The target is a DUF86 domain-containing protein from Saprospirales, possibly a single domain of it.

Target sequence: MDNKIKQSLFDIENSIETVGEFMKEVNSFDEYLKHKMLRRAIEREIEIIGEAMNRILRVYPDIKIPDARKIIATRNKIIHGYDEVDDVVIYVIATKHLKDLRDSISKL

Starting antibody Fv, numbered sequentially along each chain: VH: EVQLVESGGGLVQPGGSLRLSCAASGFTFSNYYMHWVRQAPGKGLEWVAVVYPRSGKTNYADSVKGRFTISADTSKNTAYLQMNSLRAEDTAVYYCSRLDFELDNTLDYWGQGTLVTVSS VL: DIQMTQSPSSLSASVGDRVTITCRASQDISFGLAWYQQKPGKAPKLLIYSADTLQSGVPSRFSGSRSGTDFTLTISSLQPEDFATYYCQQADLFDNSATFGQGTKVEIK

In silico complex, binder last:
Amino acid sequence: MDNKIKQSLFDIENSIETVGEFMKEVNSFDEYLKHKMLRRAIEREIEIIGEAMNRILRVYPDIKIPDARKIIATRNKIIHGYDEVDDVVIYVIATKHLKDLRDSISKL
Amino acid sequence: EVQLVESGGGLVQPGGSLRLSCAASGFTFSNYYMHWVRQAPGKGLEWVAVVYPRSGKTNYADSVKGRFTISADTSKNTAYLQMNSLRAEDTAVYYCSRLDFELDNTLDYWGQGTLVTVSS
Amino acid sequence: DIQMTQSPSSLSASVGDRVTITCRASQDISFGLAWYQQKPGKAPKLLIYSADTLQSGVPSRFSGSRSGTDFTLTISSLQPEDFATYYCQQADLFDNSATFGQGTKVEIK
Repeated sequence: MDNKIKQSLFDIENSIETVGEFMKEVNSFDEYLKHKMLRRAIEREIEIIGEAMNRILRVYPDIKIPDARKIIATRNKIIHGYDEVDDVVIYVIATKHLKDLRDSISKL
Repeated sequence: EVQLVESGGGLVQPGGSLRLSCAASGFTFSNYYMHWVRQAPGKGLEWVAVVYPRSGKTNYADSVKGRFTISADTSKNTAYLQMNSLRAEDTAVYYCSRLDFELDNTLDYWGQGTLVTVSS
Repeated sequence: DIQMTQSPSSLSASVGDRVTITCRASQDISFGLAWYQQKPGKAPKLLIYSADTLQSGVPSRFSGSRSGTDFTLTISSLQPEDFATYYCQQADLFDNSATFGQGTKVEIK
């Protein structure tokens, strides 16, 4: 593992853990929809993940991390505020896909 | 019980139009992506379009872009497929289906299908 | 664009046979893969989601597995009601699209 991306991988790990903590009391999509501050917090953590992923891709453009470009695209949509990302996409990332992302980066 | 019922199929001439409906019941309609999938006679399944009823966001297969419009009316729990400029290759059974994000983004419930025949 | 290549396109088998159908993704996929069964004149029926998890009410002779981009549906002991066409499917929630394999027709020998 190259020291150039070590901090970015750490940032990803931290944000995945933070999302897990924030979501531990959320048991359904309907419950997620009720909590606007939580939704903004999860979006912020996904922004951090996407920026860290972008830093990794700048160092190793050919690195194989599933969905890296799609997570970066989601981050860009959140930051720009236009063409807002559907809440269900954020929910599925937070509840399903961040575990797979952690597993993928642990193999690097 | 989740139910999806398609309607609006029929015989139409090339260049014509049809509107398909998918009436949904037994679930919170606005929370689920609704898909149209078609199957030409003797052929495999081909994804056509998707809508998210809560946001109105859509996407389309390249083969139907510019000709088909998917929409949803949450007050009627109904998804629609407006098909314009129909061609012979659009002849198929059209299914509506629900994407279940809790089942890892699978199409867990399907309607019975409605037949669209495009012929002179 | 992710393409799903399904093989074989058809096979003939006898009741009691072990049947294996494969589906290969053109790229790594982050979402799980689903398997569907379709009988003539009927809508597809979900068998397996997340590559290896059986849908409720599906017989235990059906199983699924994943190795990298290779996905396998197995019927451990083929029954008369299992003669059908099988499809794999991947959904891409980021792009709100779905992709089906070409199908595998399982016929009685």

All structures here are computer models, and every effect on binding is predicted from them rather than measured.

The first candidate has aspartate in place of heavy Glu102, in CDR-H3, and is predicted to be a large loss for binding. The glutamate only grazes target Tyr91 and Lys96. With the shorter acid the antibody finds no reliable pose, and the weak original contacts do not explain why.

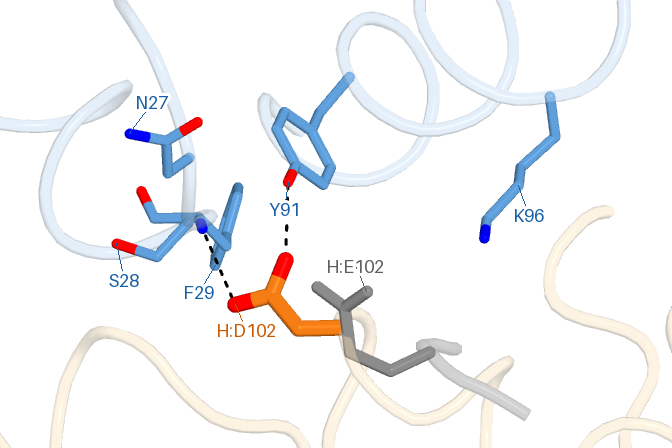
Aspartate (orange) in place of heavy Glu102 (gray), with target Phe29, Tyr91 and Lys96 (blue). Only one of the repeated predictions is pictured each time, with dashes for its possible hydrogen bonds; the description keeps to bonds found in a majority of the models.

For tryptophan in place of heavy Tyr33, in CDR-H1, the computed binding call is a large loss. The tyrosine hydrogen-bonds to target Asp86 and rests against Val88, whereas the mutant cannot be placed with confidence. The indole lacks the hydroxyl and may be too broad for this site.

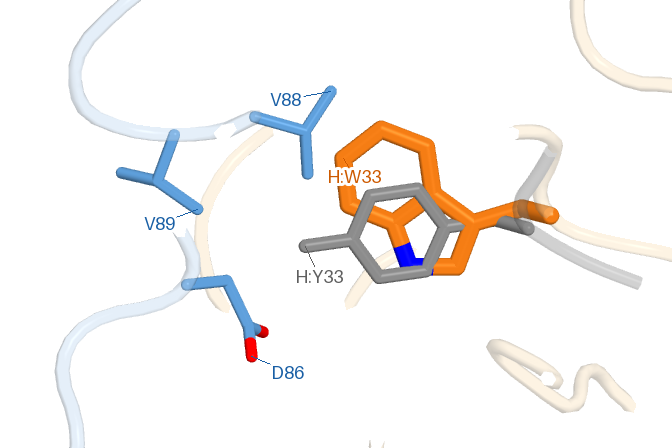
Tryptophan in place of heavy Tyr33, with target Asp86, Val88 and Val89.

The predicted verdict on proline in place of heavy Thr106, in CDR-H3, is improved binding. Neither residue keeps a steady contact with the target, and light Ser30 and Phe94 stop packing against target Asp67, so the contacts do not account for the gain. Proline restricts the backbone and may steady the loop. This candidate becomes the parent sequence.

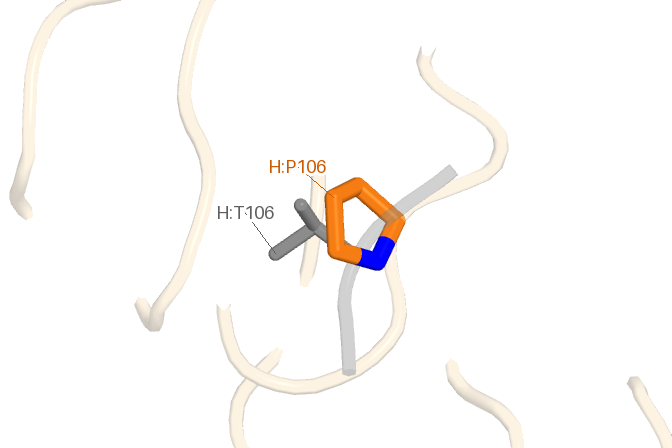
Proline in place of heavy Thr106, with no target residue near enough to draw.

On the new parent, aspartate in place of heavy Glu102 is a predicted loss for binding. The glutamate's backbone hydrogen bond to target Lys96 gives way to aspartate packing against Ser28 and Tyr91 and hydrogen-bonding to Tyr91 and the Phe29 backbone. Heavy Asn31 also reaches target Leu33, and heavy Asp104 forms a salt bridge with Lys96, but heavy Phe101 leaves target Val92. The new contacts may not repay the lost backbone bond and hydrophobic packing, and the parent is kept.

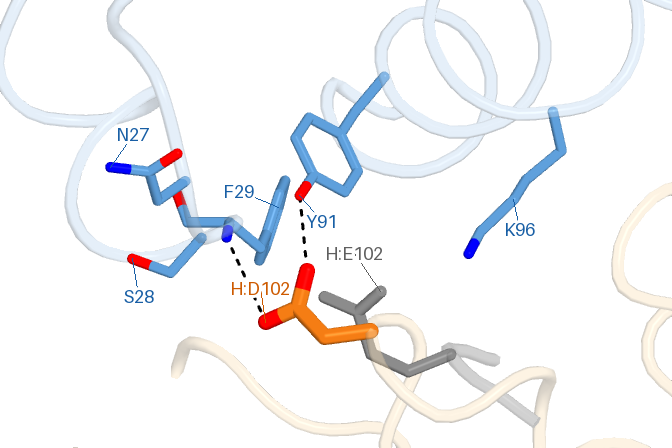
Aspartate in place of heavy Glu102, with target Ser28, Phe29, Tyr91 and Lys96.

The modelled call for tryptophan in place of heavy Tyr33, now alongside heavy Pro106, is a large loss. The tyrosine's contacts with target Asp86 and Val88 again give way to an uncertain pose.

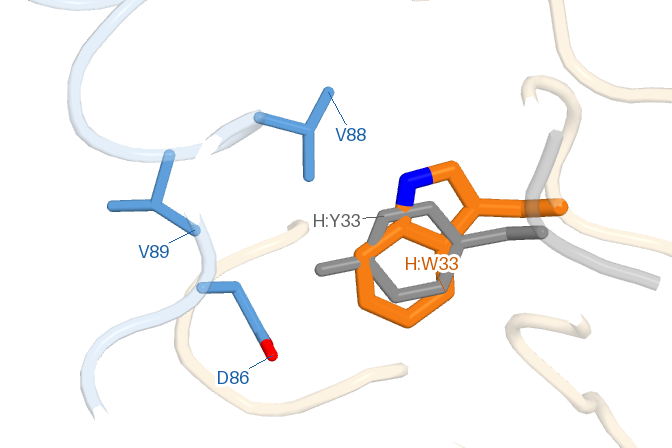
Tryptophan in place of heavy Tyr33, near target Asp86, Val88 and Val89.

For tryptophan in place of heavy Tyr33 together with serine in place of heavy Asn105, the predicted verdict is greatly reduced binding. Asn105, in CDR-H3, has no lasting target contact, and the double mutant has no dependable pose. Tryptophan alone behaves the same way, so the serine offers no rescue and its own effect is unknown.

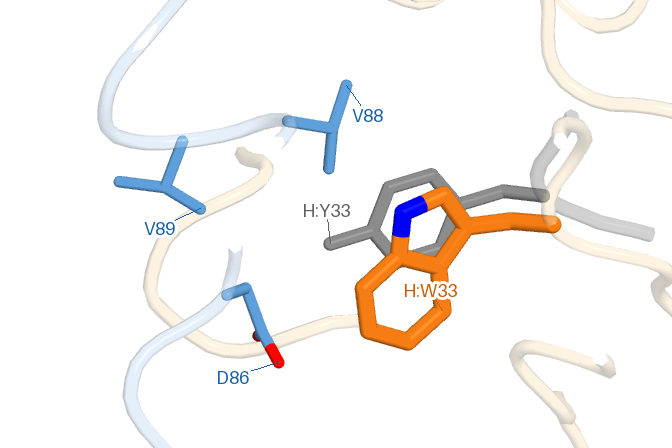
Tryptophan in place of heavy Tyr33 in the double mutant, with target Asp86, Val88 and Val89.

Isoleucine in place of heavy Asp104, in CDR-H3, is computed to be a large loss for binding. The aspartate only brushes target Lys96, while isoleucine packs against it and heavy Glu102 gains a hydrogen bond to the target Phe29 backbone. These additions do not explain the result. A β-branched, wholly nonpolar side chain may suit neither the loop nor the charged surface opposite.

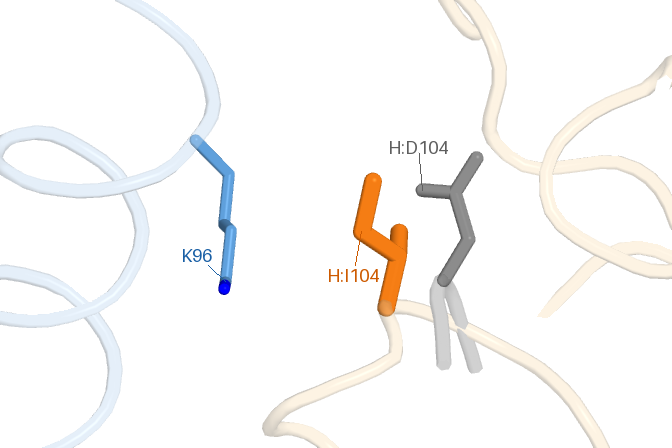
Isoleucine in place of heavy Asp104, with target Lys96.

The predicted call for threonine in place of heavy Tyr33, with histidine in place of heavy Leu103, is a large loss. In the parent, Tyr33 engages target Asp86 and Val88, and Leu103 of CDR-H3 just reaches target Lys96. No convincing complex emerges for the mutant. Threonine is probably too short to stand in for the ring, but the two mutations cannot be separated.

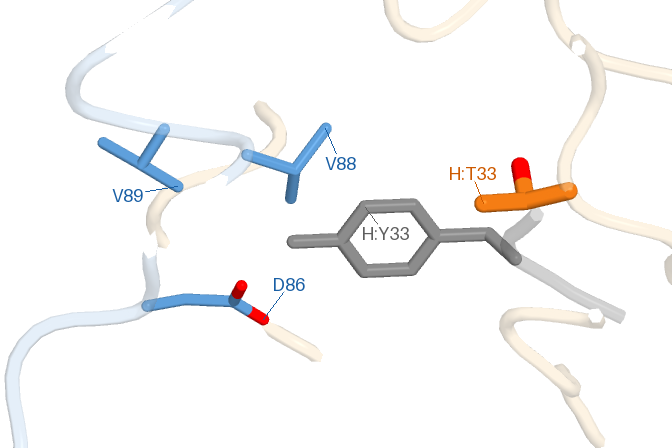
Threonine in place of heavy Tyr33, with target Asp86, Val88 and Val89.

The computed verdict on histidine in place of heavy Tyr52, in CDR-H2, is much weaker binding. Tyrosine lies against both target Asp86 and Val88. Histidine keeps only Val88, and heavy Ser55 loses its hydrogen bond to Asp86. The larger ring appears to support its neighbour's contact as well as its own.

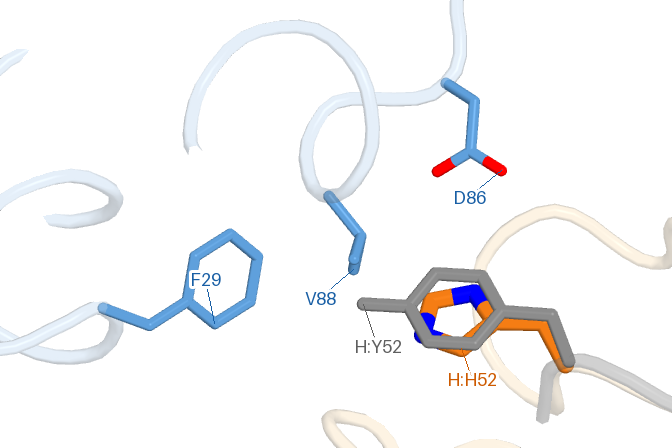
Histidine in place of heavy Tyr52, with target Phe29, Asp86 and Val88.

Asparagine in place of heavy Tyr33, combined with glycine in place of light Ser30, is a large predicted loss for binding. Tyr33's contacts with target Asp86 and Val88 disappear, as do the hydrogen bonds from Ser30, in CDR-L1, to target Asp67 and Lys70. The pose shifts and light Leu93 comes off target Val92. Both chains give up contacts, so neither mutation can be singled out.

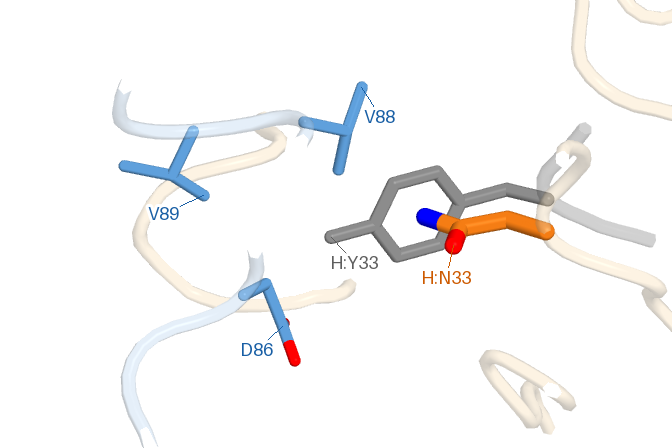
Asparagine in place of heavy Tyr33, with target Asp86, Val88 and Val89.

For tyrosine in place of heavy Asp104, with histidine in place of light Gln55, the modelled binding call is a gain. The tyrosine packs against target Lys96, which aspartate hardly reaches, and an aromatic face is a good partner for lysine's long side chain. Light position 55, in CDR-L2, has no steady target contact before or after. Heavy Glu102 gains a hydrogen bond to the target Phe29 backbone, and light Ser30 packs against target Asp100, although light Asp28 now lies close to that same acid. The gain belongs to the pair, and both mutations enter the parent sequence.

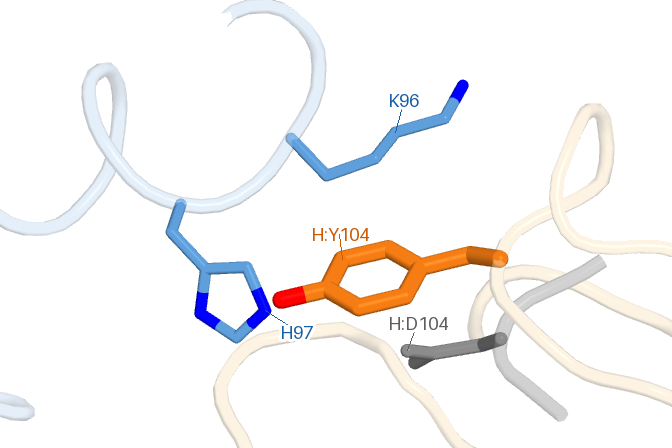
Tyrosine in place of heavy Asp104, with target Lys96 and His97.

The predicted verdict on tryptophan in place of heavy Tyr33 in this parent is sharply reduced binding. Here the tyrosine packs against target Val88 without a hydrogen bond to Asp86, and tryptophan does the same. The contacts leave the loss unexplained, but they suggest that tyrosine is preferred for its shape and not merely its hydroxyl.

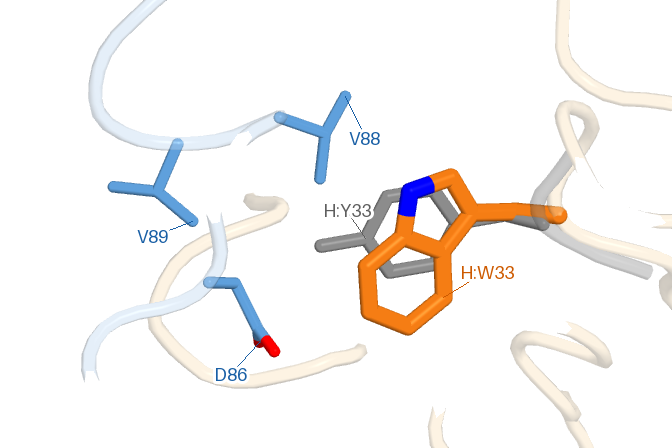
Tryptophan in place of heavy Tyr33, beside target Asp86, Val88 and Val89.

Aspartate in place of heavy Glu102, now alongside heavy Tyr104, is modelled as a large loss for binding. Both acids hydrogen-bond to target Tyr91 and, through their backbone, to Lys96. Only glutamate also packs against Tyr91 and bonds to the target Phe29 backbone. As aspartate reached Phe29 in an earlier parent only while the Lys96 bond was lost, the extra methylene may be what lets one residue span both.

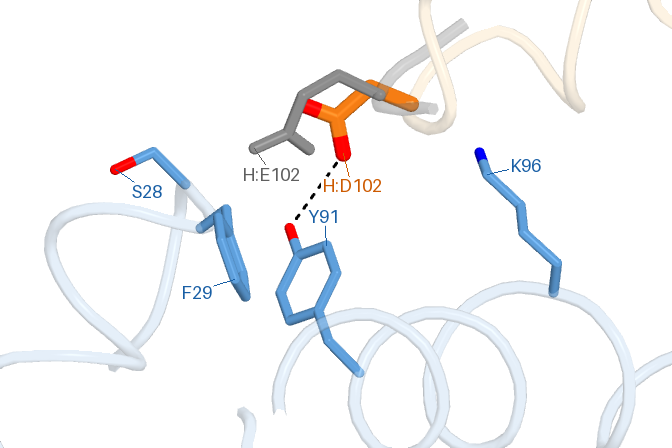
Aspartate in place of heavy Glu102, beside target Phe29, Tyr91 and Lys96.

The computed call for phenylalanine in place of light Leu93, in CDR-L3, is a loss. The ring keeps leucine's contact with target Val92 and adds Val88. Heavy Arg54 gains packing on target Leu33, and heavy Tyr104 gains packing on Val92 and a hydrogen bond to His97. However, heavy Asn31 leaves target Phe29, and heavy Ser55 and Lys57 lose their hydrogen bond and packing, respectively, with Asp86. The added bulk seems to unsettle the heavy chain's hold, and leucine stays.

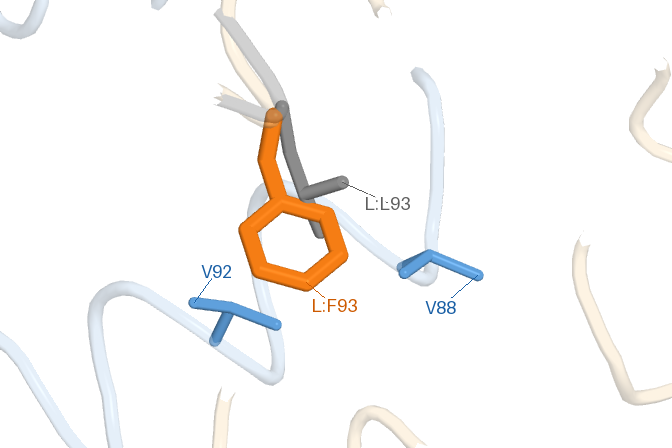
Phenylalanine in place of light Leu93, with target Val88 and Val92.

For histidine in place of heavy Tyr52 in the current parent, the verdict is greatly reduced predicted binding. Tyrosine's packing against target Asp86 and Val88 dwindles to a glancing contact with Val88. Heavy Tyr33 regains its hydrogen bond to Asp86, but heavy Ser55 again loses its own. The smaller, more polar ring apparently cannot cover this patch.

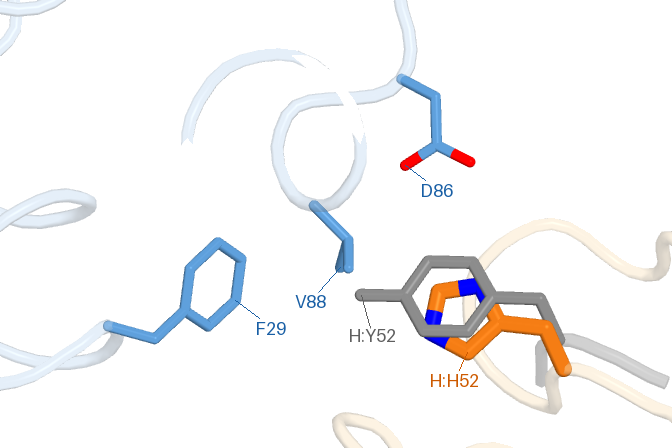
Histidine in place of heavy Tyr52, near target Phe29, Asp86 and Val88.

Leucine in place of heavy Tyr104 is a predicted loss for binding. Both residues pack against target Lys96, but with leucine, light Ser30 no longer touches target Asp100, and light Asp28 is no longer close to it. Since isoleucine also packs against Lys96 and fares poorly, that contact alone seems insufficient. Tyrosine's flat ring or polar tip probably matters, and it is retained.

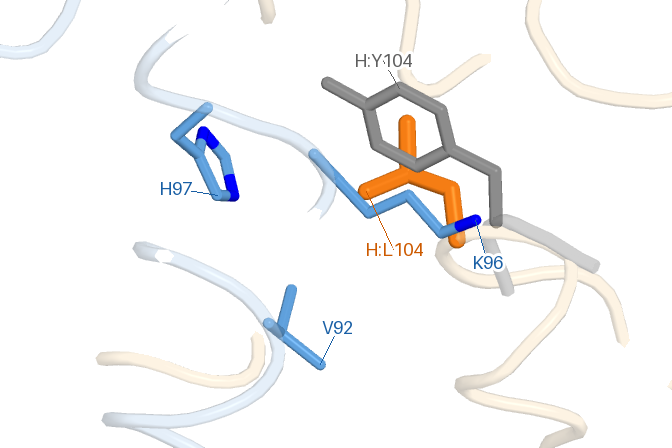
Leucine in place of heavy Tyr104, with target Val92, Lys96 and His97.

The modelled call for glycine in place of heavy Tyr33 is a large loss. The side chain that packs against target Val88 is removed altogether, and no trustworthy pose remains. This fits a site that needs filling by a ring of tyrosine's size.

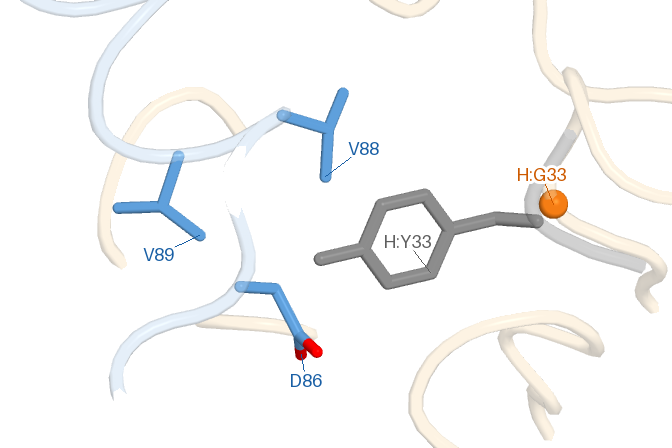
Glycine in place of heavy Tyr33, laid onto the parent's pose, with target Asp86, Val88 and Val89.

The computed verdict on tyrosine in place of light Asp28, in CDR-L1, is improved binding. The aspartate sits near the like charge of target Asp100, whereas tyrosine packs against the target loop of Lys64, Ile65 and Pro66. Light Ser30 gives up its packing and hydrogen bond with Asp100, while heavy Tyr104 now packs against Asp100 and hydrogen-bonds to both it and His97. Relief of charge repulsion and new ring packing probably both contribute, and the mutation is carried forward.

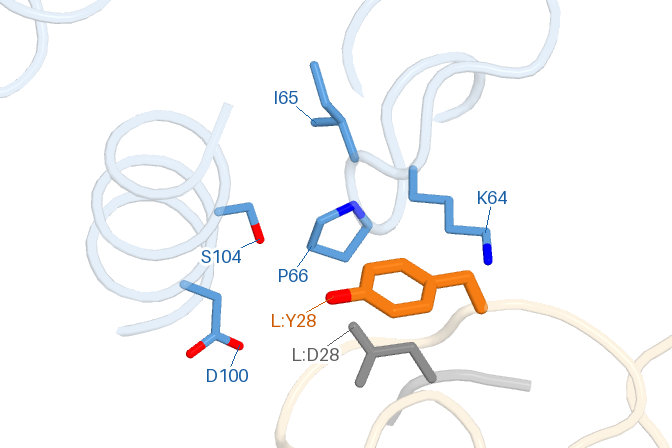
Tyrosine in place of light Asp28, with target Lys64, Ile65, Pro66 and Asp100.

This candidate is the best overall, carrying heavy Tyr104 and Pro106 and light Tyr28 and His55. It is predicted to bind far better than the starting antibody, and its interface is modelled with confidence.

Final sequence: VH: EVQLVESGGGLVQPGGSLRLSCAASGFTFSNYYMHWVRQAPGKGLEWVAVVYPRSGKTNYADSVKGRFTISADTSKNTAYLQMNSLRAEDTAVYYCSRLDFELYNPLDYWGQGTLVTVSS VL: DIQMTQSPSSLSASVGDRVTITCRASQYISFGLAWYQQKPGKAPKLLIYSADTLHSGVPSRFSGSRSGTDFTLTISSLQPEDFATYYCQQADLFDNSATFGQGTKVEIK

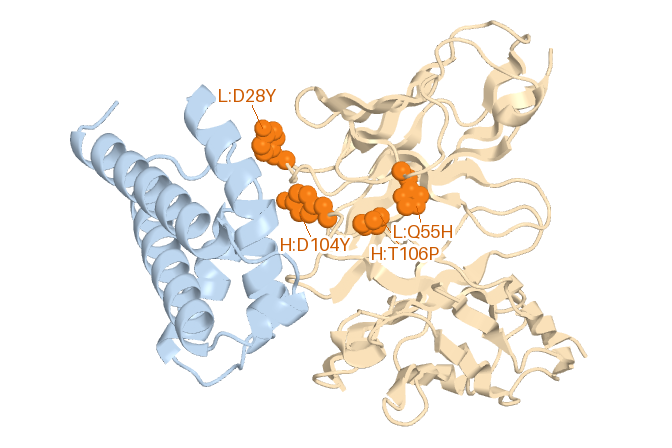
The whole final complex, with the target pale blue, the antibody pale orange and the side chains that differ from the start as orange spheres.

For this target, the predictions favor aromatic cover of the helical patch formed by Phe29, Val88, Tyr91 and Val92, ringed by polar contacts. Heavy Phe101 lies across that patch, with light Leu93 on Val92. Tyrosines are preferred at heavy 33 and 52, against target Val88, with Tyr52 also touching the loop residue Asp86. That acid takes a hydrogen bond from heavy Ser55 and a salt bridge from heavy Lys57, while heavy Asn31 bonds to target Asp30.

Heavy 102 favors an acid with glutamate's reach, linking target Phe29, Tyr91 and Lys96. Heavy 104 favors tyrosine, which both packs and hydrogen-bonds along target Lys96, His97 and Asp100. Proline is favored at heavy 106, apparently indirectly, while the contribution of light His55 is unresolved. In the light chain, a neutral aromatic residue at 28 suits the target's Lys64 to Pro66 loop, Asp92 and Asp95 pair with target Lys70, and Phe94 packs against target Asp67, Lys70, Ile93 and His97.

The predictions disfavor larger or smaller replacements for heavy Tyr33, histidine at heavy 52, aspartate at heavy 102, isoleucine or leucine at heavy 104, phenylalanine at light 93, and an acid at light 28 facing target Asp100. Added contacts are no guarantee of stronger predicted binding, particularly when established ones are lost elsewhere.